Engineer: The surface this nanobody covers is a patch of loops, helices and strands, mixing charged and hydrophobic side chains, on a bacterial polymerase nucleotidyl transferase domain-containing protein.

The target: MDNEEYKEDIQKLSVEAIYNKYIISGDIWYFRNKYGYNWFEEYDRFKMFISNKLGVHYNDIAVAGSAKLGFSLNPKKNFRAFNDESDIDIIVISQKYFYLFWDSYRKDSYAEIRTPYFNKVCFSIFRKYIIFDGFSKTNPEYLKWLKKTQGFEKDLQLDFEIENDIHYRIFESWDAAKDYYMSSIAKAKKIIQEK

The starting binder: QVQLQESGGGLVQAGGSLRLSCAASGSSNYKFYFDWDRQAPGKQRELVATIDEDGDTDYADSVKGRFTISRDNAKNTVYLQMNSLKPEDTAVYYCNALRLVDDDDLRSYWGQGTQVTVSS

The predicted pose of the binder on its target:
Amino acid sequence: MDNEEYKEDIQKLSVEAIYNKYIISGDIWYFRNKYGYNWFEEYDRFKMFISNKLGVHYNDIAVAGSAKLGFSLNPKKNFRAFNDESDIDIIVISQKYFYLFWDSYRKDSYAEIRTPYFNKVCFSIFRKYIIFDGFSKTNPEYLKWLKKTQGFEKDLQLDFEIENDIHYRIFESWDAAKDYYMSSIAKAKKIIQEK
Amino acid sequence: QVQLQESGGGLVQAGGSLRLSCAASGSSNYKFYFDWDRQAPGKQRELVATIDEDGDTDYADSVKGRFTISRDNAKNTVYLQMNSLKPEDTAVYYCNALRLVDDDDLRSYWGQGTQVTVSS
């Protein structure tokens, strides 16, 4: 599947059909492009590495975004191909991490700690995902997360020959992740249909 | 990838001035929110100054009136002009950047820090 096929599908298919075809798909473009025929073995090893470091089951870790598809689903990015400037986005399903960061951000709010994009972080929490890069640089849970993920990032990049930045997003559940991607597809369809 | 490079730190006498610079490099024209934080030995990291994408600024009370944050959008560079420096301003100063991604995510970038030492 490529961005030209997606451009046709976004006009012709329902949101659910696009989600089923592109997001549920087991194909991970970055790993297939990098490792060829037996790429799924390297992808399993990649997930196991992160699973052990984060303490999350490897079935609750997935590569997403343009690294998964080989292109962006965002019409505002003109569905651009994955390149050296792209992030490798990793979703992490964890109720434990989700409630940890929600509770920590709630405490910052009562302590009147100023953060940019407050409304966006609050809406993400309401929708059961964390955009923890919007947390204060003094937030203790954010600092612990950064110390952990930055502490193993170089080893991960070397083991898998990754030069791209790696970015994590926490969802409370797979249903929360589904809702997020369904909403993103619906917005993309609306943008294309209004042109 | 976006990288932040601080410069301009050093040793200065009390009452003196320094100008810190932080350049955001990478093949992009992102509009960043920038801040400067600092951390003295044995103390917690504290926010010093912020400048948003539109140029609106804010300052910690301890530096207000003495420090000025500014930006050059063409160079993706943020500056911290530090005047009337006091020994209490001695710290490692960090540049940080934040950008909005796809209307519903954020990316943060952290500098390595530059030492500022103010002697009495």

Analyst: Every structure and outcome here is a computed prediction, plausible but unverified by measurement. Numbering is sequential along each chain, not an antibody scheme. Replacements are in the binder, and each variant builds on the incumbent, the best design so far.

Engineer: What would you expect from Asp35Trp in CDR1 with Leu98Trp in CDR3?

Analyst: Expect weaker binding, likely. Position 35 trades a salt bridge with the target's Lys137 for packing against its Pro116 and Tyr117. Leu98 touches the target's Pro116, Tyr117 and Asp133, whereas tryptophan keeps only Tyr117. Two bulky rings may crowd this patch.

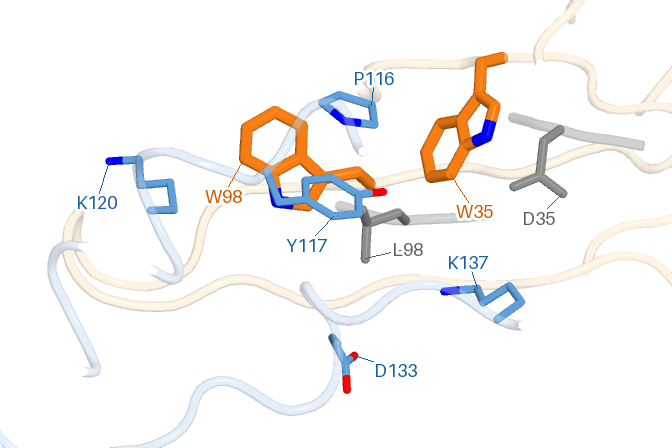
Asp35Trp and Leu98Trp near the target's Pro116, Tyr117 and Lys137, with old side chains gray, new ones orange and target residues blue. In every panel, a dashed line is a polar contact in that particular model; some don't hold up in repeat predictions, and the text doesn't count them.

Engineer: Suppose Asn96Trp and Leu98Arg were present in CDR3. Would the binder be poorer?

Analyst: Yes, far poorer in prediction. Asn96 lies against the target's Lys137, and Leu98 against its Pro116 and Tyr117. The variant has no reliable placement, so its contacts are unknown, but added bulk and positive charge near a lysine could both hurt.

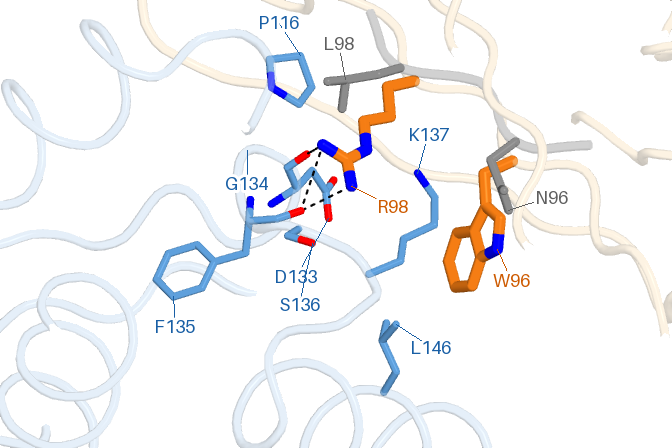
Asn96Trp and Leu98Arg with the target's Pro116, Asp133 and Lys137.

Engineer: Does the CDR3 variant with Leu100Phe and Asp102Val bind less or more avidly?

Analyst: Much less avidly, as modelled, with no convincing fit. Leu100 rests against the target's Tyr117 and Lys120, while Asp102 hydrogen-bonds to its Asn74 and pairs with its Lys77. Valine can form neither side-chain bond, though the larger phenylalanine may also matter.

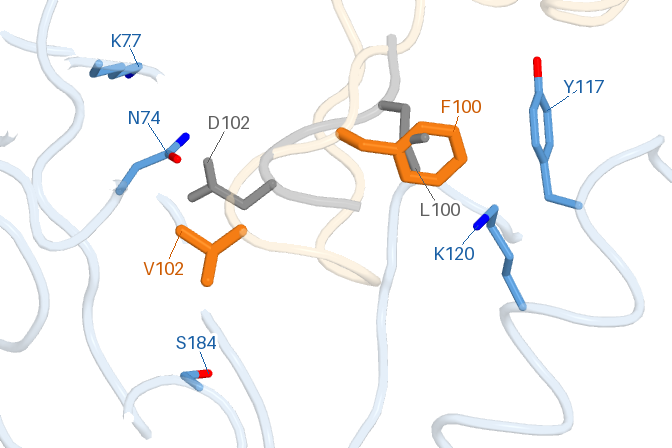
Leu100Phe and Asp102Val with the target's Asn74, Lys77, Tyr117 and Lys120.

Engineer: Is the binder worse after Ser27Lys in CDR1 and Asp105Ile in CDR3?

Analyst: Yes, it is predicted to bind far worse, and its position is uncertain. Ser27 has no lasting contact, but Asp105 forms a salt bridge with the target's Arg169. Losing that charge pair is a plausible, unisolated cause.

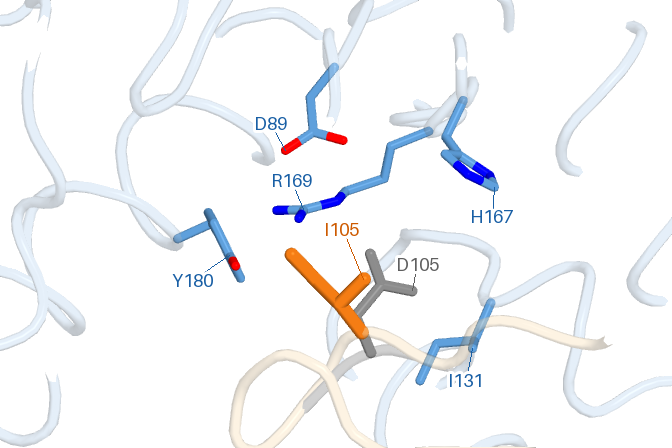
Asp105Ile with the target's Asp89, His167 and Arg169.

Engineer: Do Ser27Tyr and, in CDR3, Asp104Glu compromise binding?

Analyst: No, the variant roughly matches the incumbent in prediction. Position 27 still makes no steady contact. Asp104 hydrogen-bonds to the target's Tyr180 and, through backbone, its Arg169; the longer glutamate instead pairs with its Lys187. The exchange may roughly balance, and the starting design stays.

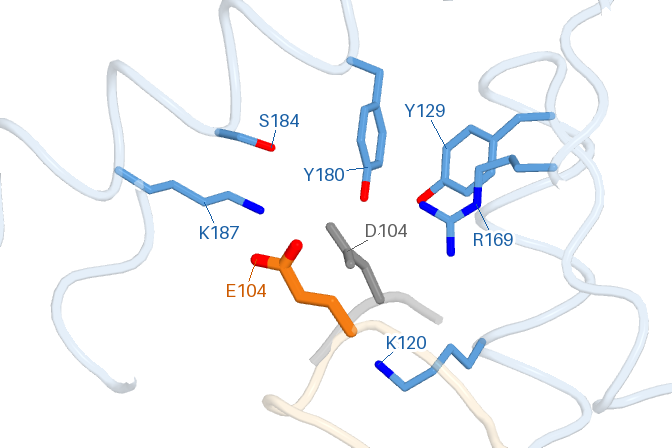
Asp104Glu with the target's Arg169, Tyr180 and Lys187.

Engineer: Do Asp58Tyr in CDR2, Asp104Glu and Leu106Gly in CDR3 sacrifice binding strength?

Analyst: Yes, much predicted strength is lost, and no dependable complex emerges. Asp58 pairs with the target's Arg114, and Leu106 nestles against its Tyr117, Ile131 and Asp133. Since Glu104 appears in a tolerated variant, suspicion falls on losing that charge or that hydrophobic filling.

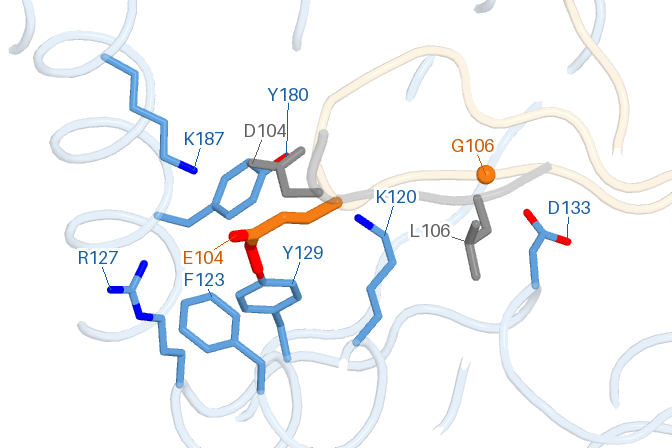
Asp104Glu and Leu106Gly with the target's Lys120, Asp133, Tyr180 and Lys187.

Engineer: What would you expect from Ser27Asn, Leu98Tyr and, in CDR3, Ser108Met?

Analyst: Expect much weaker binding, with no settled orientation. Ser108 hydrogen-bonds to the target's Asp133 and Tyr142, and Leu98 also touches that aspartate. Enlarging both side chains may overfill the space.

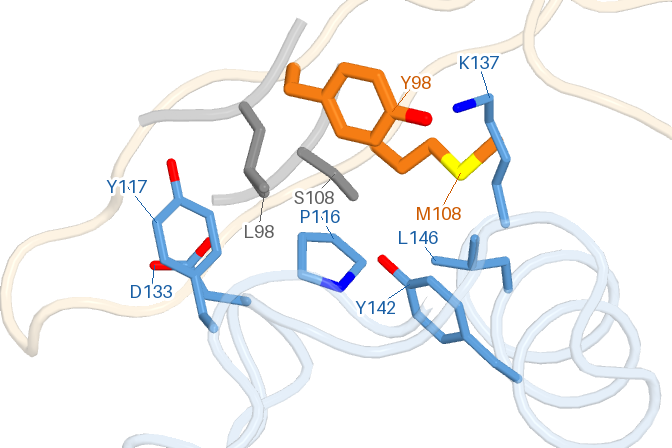
Leu98Tyr and Ser108Met with the target's Tyr117, Asp133 and Tyr142.

Engineer: Suppose Tyr33Asn in CDR1 and Leu98Phe were present. Would the binder be poorer?

Analyst: Yes, far poorer in the model, which cannot place it securely. Tyr33 and Leu98 both lean on the target's Pro116. Asparagine offers less surface to a proline ring, and phenylalanine may be too broad for its site.

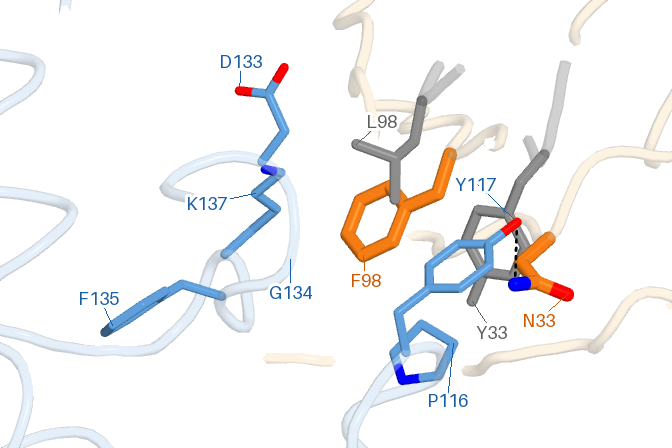
Tyr33Asn and Leu98Phe with the target's Pro116, Tyr117 and Asp133.

Engineer: Does the CDR3 variant with Asp103Asn and Asp105Arg bind less or more avidly?

Analyst: Far less avidly in prediction, without a trustworthy structure. Asp103 pairs with the target's Lys76, and Asp105 with its Arg169. Neutralizing one acid and reversing the other probably spoils the match to these positive residues.

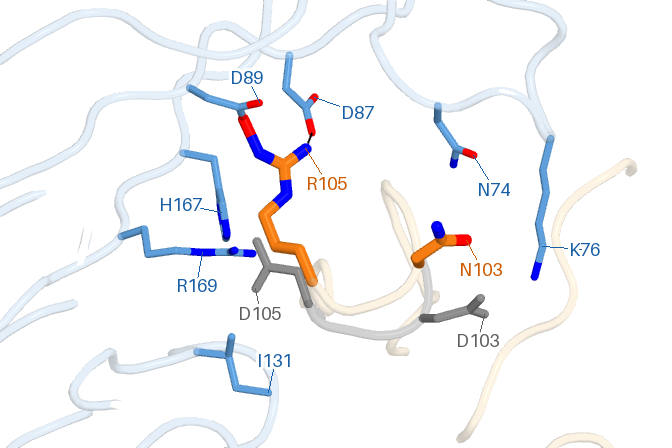
Asp103Asn and Asp105Arg with the target's Lys76, His167 and Arg169.

Engineer: Is the binder worse after Asp56Asn in CDR2, Leu98Val and Ser108Ala?

Analyst: No, it is predicted to bind far better and becomes the incumbent. Position 56 has no steady contact either way. Val98 keeps the target's Pro116 and Tyr117 but leaves its Asp133. Ala108 retains packing and a backbone hydrogen bond with that aspartate, giving up serine's hydroxyl bonds. Smaller side chains may seat more comfortably, but the contacts show no clear gain, and no single replacement earns the credit.

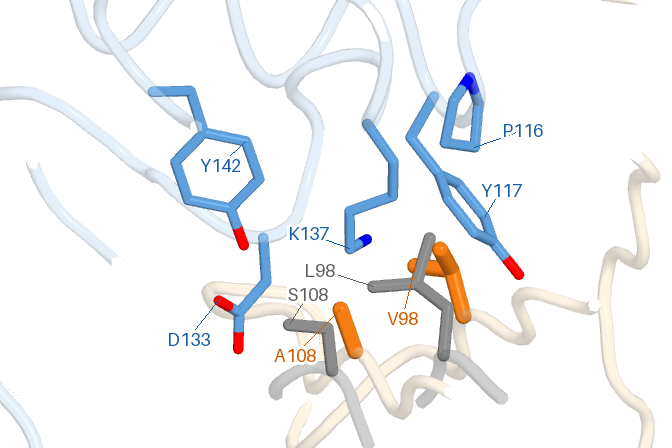
Leu98Val and Ser108Ala with the target's Pro116, Tyr117, Asp133 and Tyr142.

Engineer: Do Leu100Phe and Asp103Arg compromise binding relative to this incumbent?

Analyst: Yes, severely in prediction, leaving no credible arrangement. Arginine replaces the acid paired with the target's Lys76, inviting repulsion. Phenylalanine may also fit poorly where leucine meets the target's Tyr117 and Lys120.

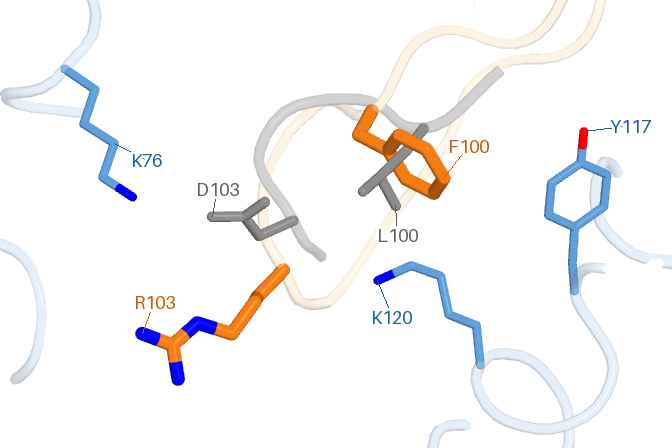
Leu100Phe and Asp103Arg with the target's Lys76, Tyr117 and Lys120.

Engineer: Do Tyr33Arg, Asp58Asn and Asp103Ser sacrifice binding strength?

Analyst: Yes, predicted strength drops sharply, and the binder sits differently. Position 33 loses the target's Thr115 and Pro116, and position 58 its Arg114. Ser103 makes a backbone hydrogen bond with the target's Asn74 in place of the links to its Lys76 and Lys120. Together, these contacts may hold the original orientation.

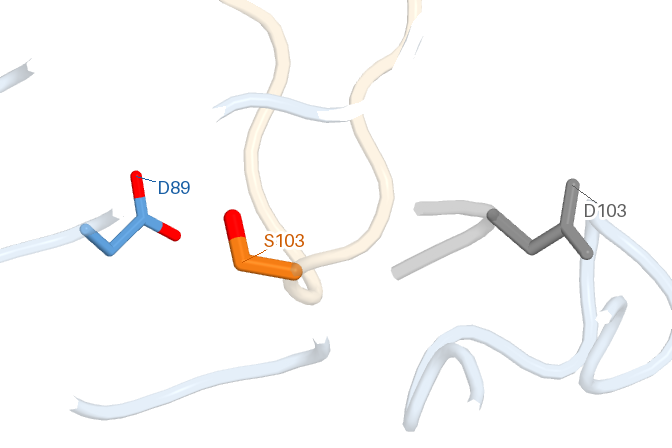
Asp103Ser in an overlay of the two binders, with the target's Asp89.

Engineer: What would you expect from Asp58Val with Asp103Gly?

Analyst: Expect much weaker binding. The salt bridges to the target's Arg114 and Lys76 vanish, and neither new residue finds a steady partner. The binder's Val98 and Leu100 also lose some packing, suggesting that one or both acids help hold the hydrophobic contacts in place.

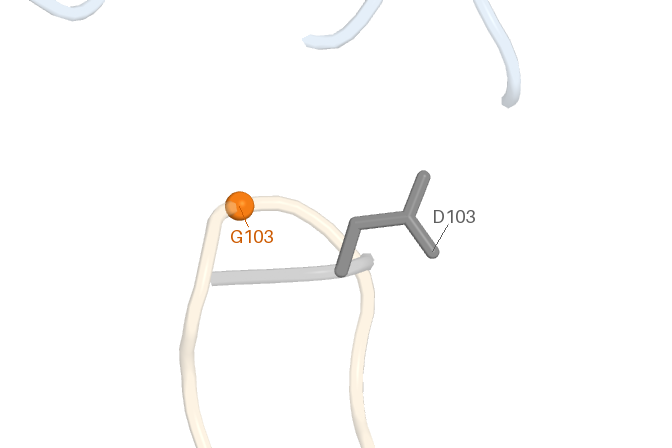
Asp58Val's companion replacement Asp103Gly in an overlay of the two binders, with no target residue near enough to draw.

Engineer: Suppose Leu100Ala and Ala108Ser were present. Would the binder be poorer?

Analyst: No, about as good in prediction, so the incumbent stays. Ala100 only grazes the target's Tyr117 and loses its Lys120, while Ser108 regains a hydrogen bond to its Asp133. The effects may cancel, or both may be small.

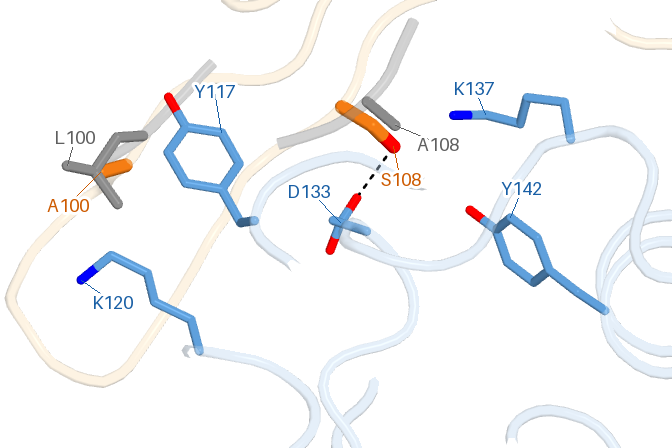
Leu100Ala and Ala108Ser with the target's Tyr117, Lys120 and Asp133.

Engineer: Does the variant with Val98Tyr, Asp103Gln and Asp104Tyr bind less or more avidly?

Analyst: Much less avidly, as computed. Tyr98 still meets the target's Pro116 and Tyr117, and Tyr104 packs against its Phe123 and Tyr180. However, position 103 loses its salt bridge to the target's Lys76, and position 104 the one it has in this incumbent with the target's Lys187. The binder's Arg45 and Arg107 also approach like charges. Aromatic packing apparently cannot compensate.

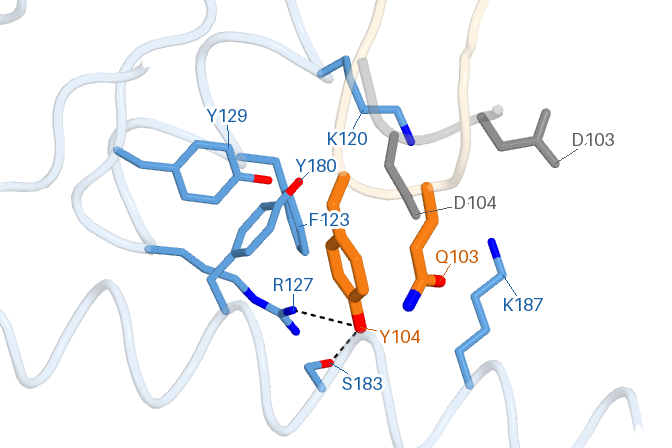
Asp103Gln and Asp104Tyr with the target's Lys120, Phe123, Tyr180 and Lys187.

Engineer: Is the binder worse after Thr57Ile in CDR2 and Arg99Ala in CDR3?

Analyst: No, it is predicted to bind better and becomes the incumbent. Before and after, position 57 merely brushes the target's Arg114, and position 99 its Tyr117. The gains lie nearby: the binder's Lys31 and Glu53 form hydrogen bonds involving backbone with that tyrosine, and its Asp52 settles against that arginine, although Val98 leaves the tyrosine. The benefit may come indirectly, through loop shape or reduced positive charge.

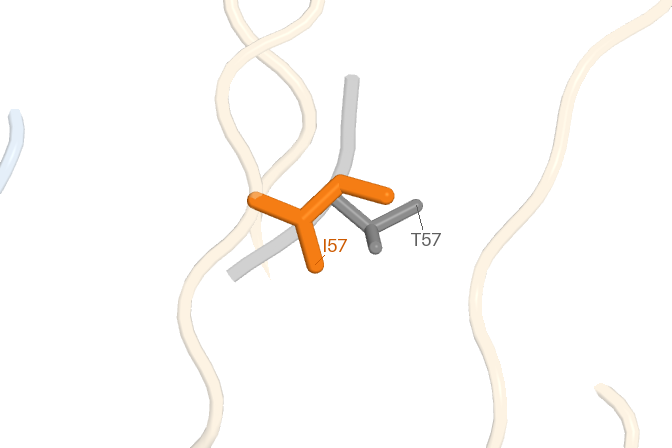
Thr57Ile, with no target residue near enough to draw.

Engineer: Do Phe34Trp in CDR1 and Leu100Pro compromise binding?

Analyst: No, they are a predicted improvement and carry forward. Neither residue at 34 touches the target steadily. Pro100 keeps leucine's contacts with the target's Tyr117 and Lys120. The binder's Leu106 gains that lysine, while its Trp110 loses the target's Tyr142 and Leu146. Proline may stiffen CDR3 usefully, though tryptophan could contribute from within the binder.

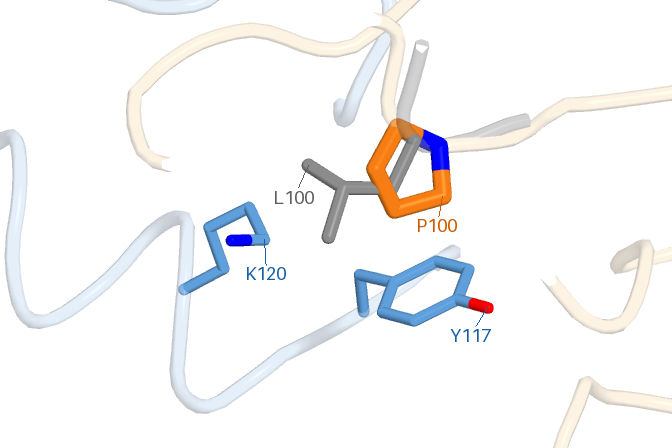
Leu100Pro with the target's Tyr117 and Lys120.

Engineer: Do Lys31Arg and Tyr33Met in CDR1, with Asp52Asn in CDR2, sacrifice binding strength?

Analyst: Yes, a great deal in prediction. Arg31 preserves the backbone hydrogen bond with the target's Tyr117. Tyr33 spans the target's Arg114, Thr115 and Pro116 and hydrogen-bonds to the arginine's backbone; methionine keeps only the proline. Asn52 loses aspartate's packing and salt bridge with that arginine. The loosened hold on this loop probably explains the decline.

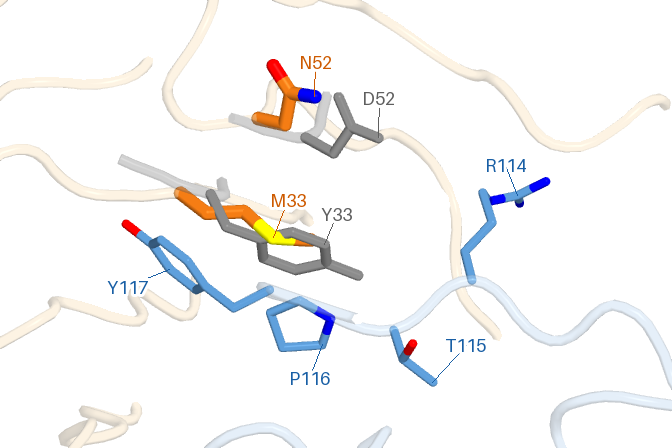
Tyr33Met and Asp52Asn with the target's Arg114, Thr115, Pro116 and Tyr117.

Engineer: Which design is best overall, and what does this target want?

Analyst: The best carries Phe34Trp, Asp56Asn, Thr57Ile, Leu98Val, Arg99Ala, Leu100Pro and Ser108Ala. It has a confidently modelled interface and is predicted to bind far better than the start.

Its sequence: QVQLQESGGGLVQAGGSLRLSCAASGSSNYKFYWDWDRQAPGKQRELVATIDEDGNIDYADSVKGRFTISRDNAKNTVYLQMNSLKPEDTAVYYCNAVAPVDDDDLRAYWGQGTQVTVSS

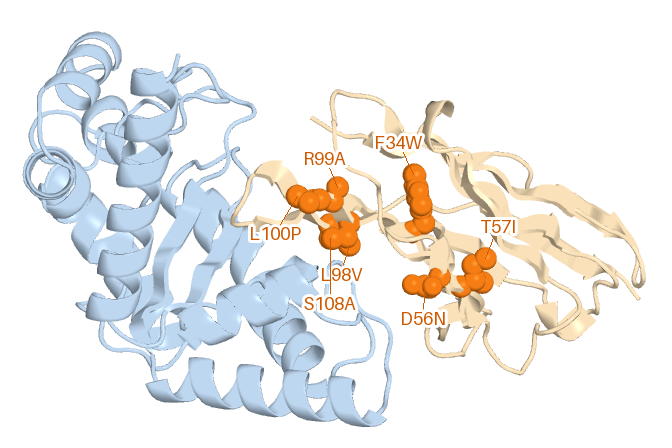
The final complex, with the target pale blue, the binder pale orange and side chains that differ from the start as orange spheres.

Analyst: The predictions favor acids facing the target's positive residues: binder Asp52 and Asp58 at Arg114, Asp35 at Lys137, Asp103 at Lys76, Asp105 at Arg169, and an acid at 104 near Lys187. The binder's Arg107 supplies the reverse pairing with the target's Asp87.

For packing, they favor binder Tyr33 across the target's Arg114 to Pro116, and Leu106 against its Tyr117 and Ile131. Compact residues suit the neighboring binder positions: valine at 98, proline at 100, and alanine or serine at 108.

Replacements always come in groups, so each preference is an inference. With that caution, the predictions argue against removing or reversing those acids, replacing Tyr33 or Leu106, and putting aromatic or long side chains at binder positions 98, 100 and 108.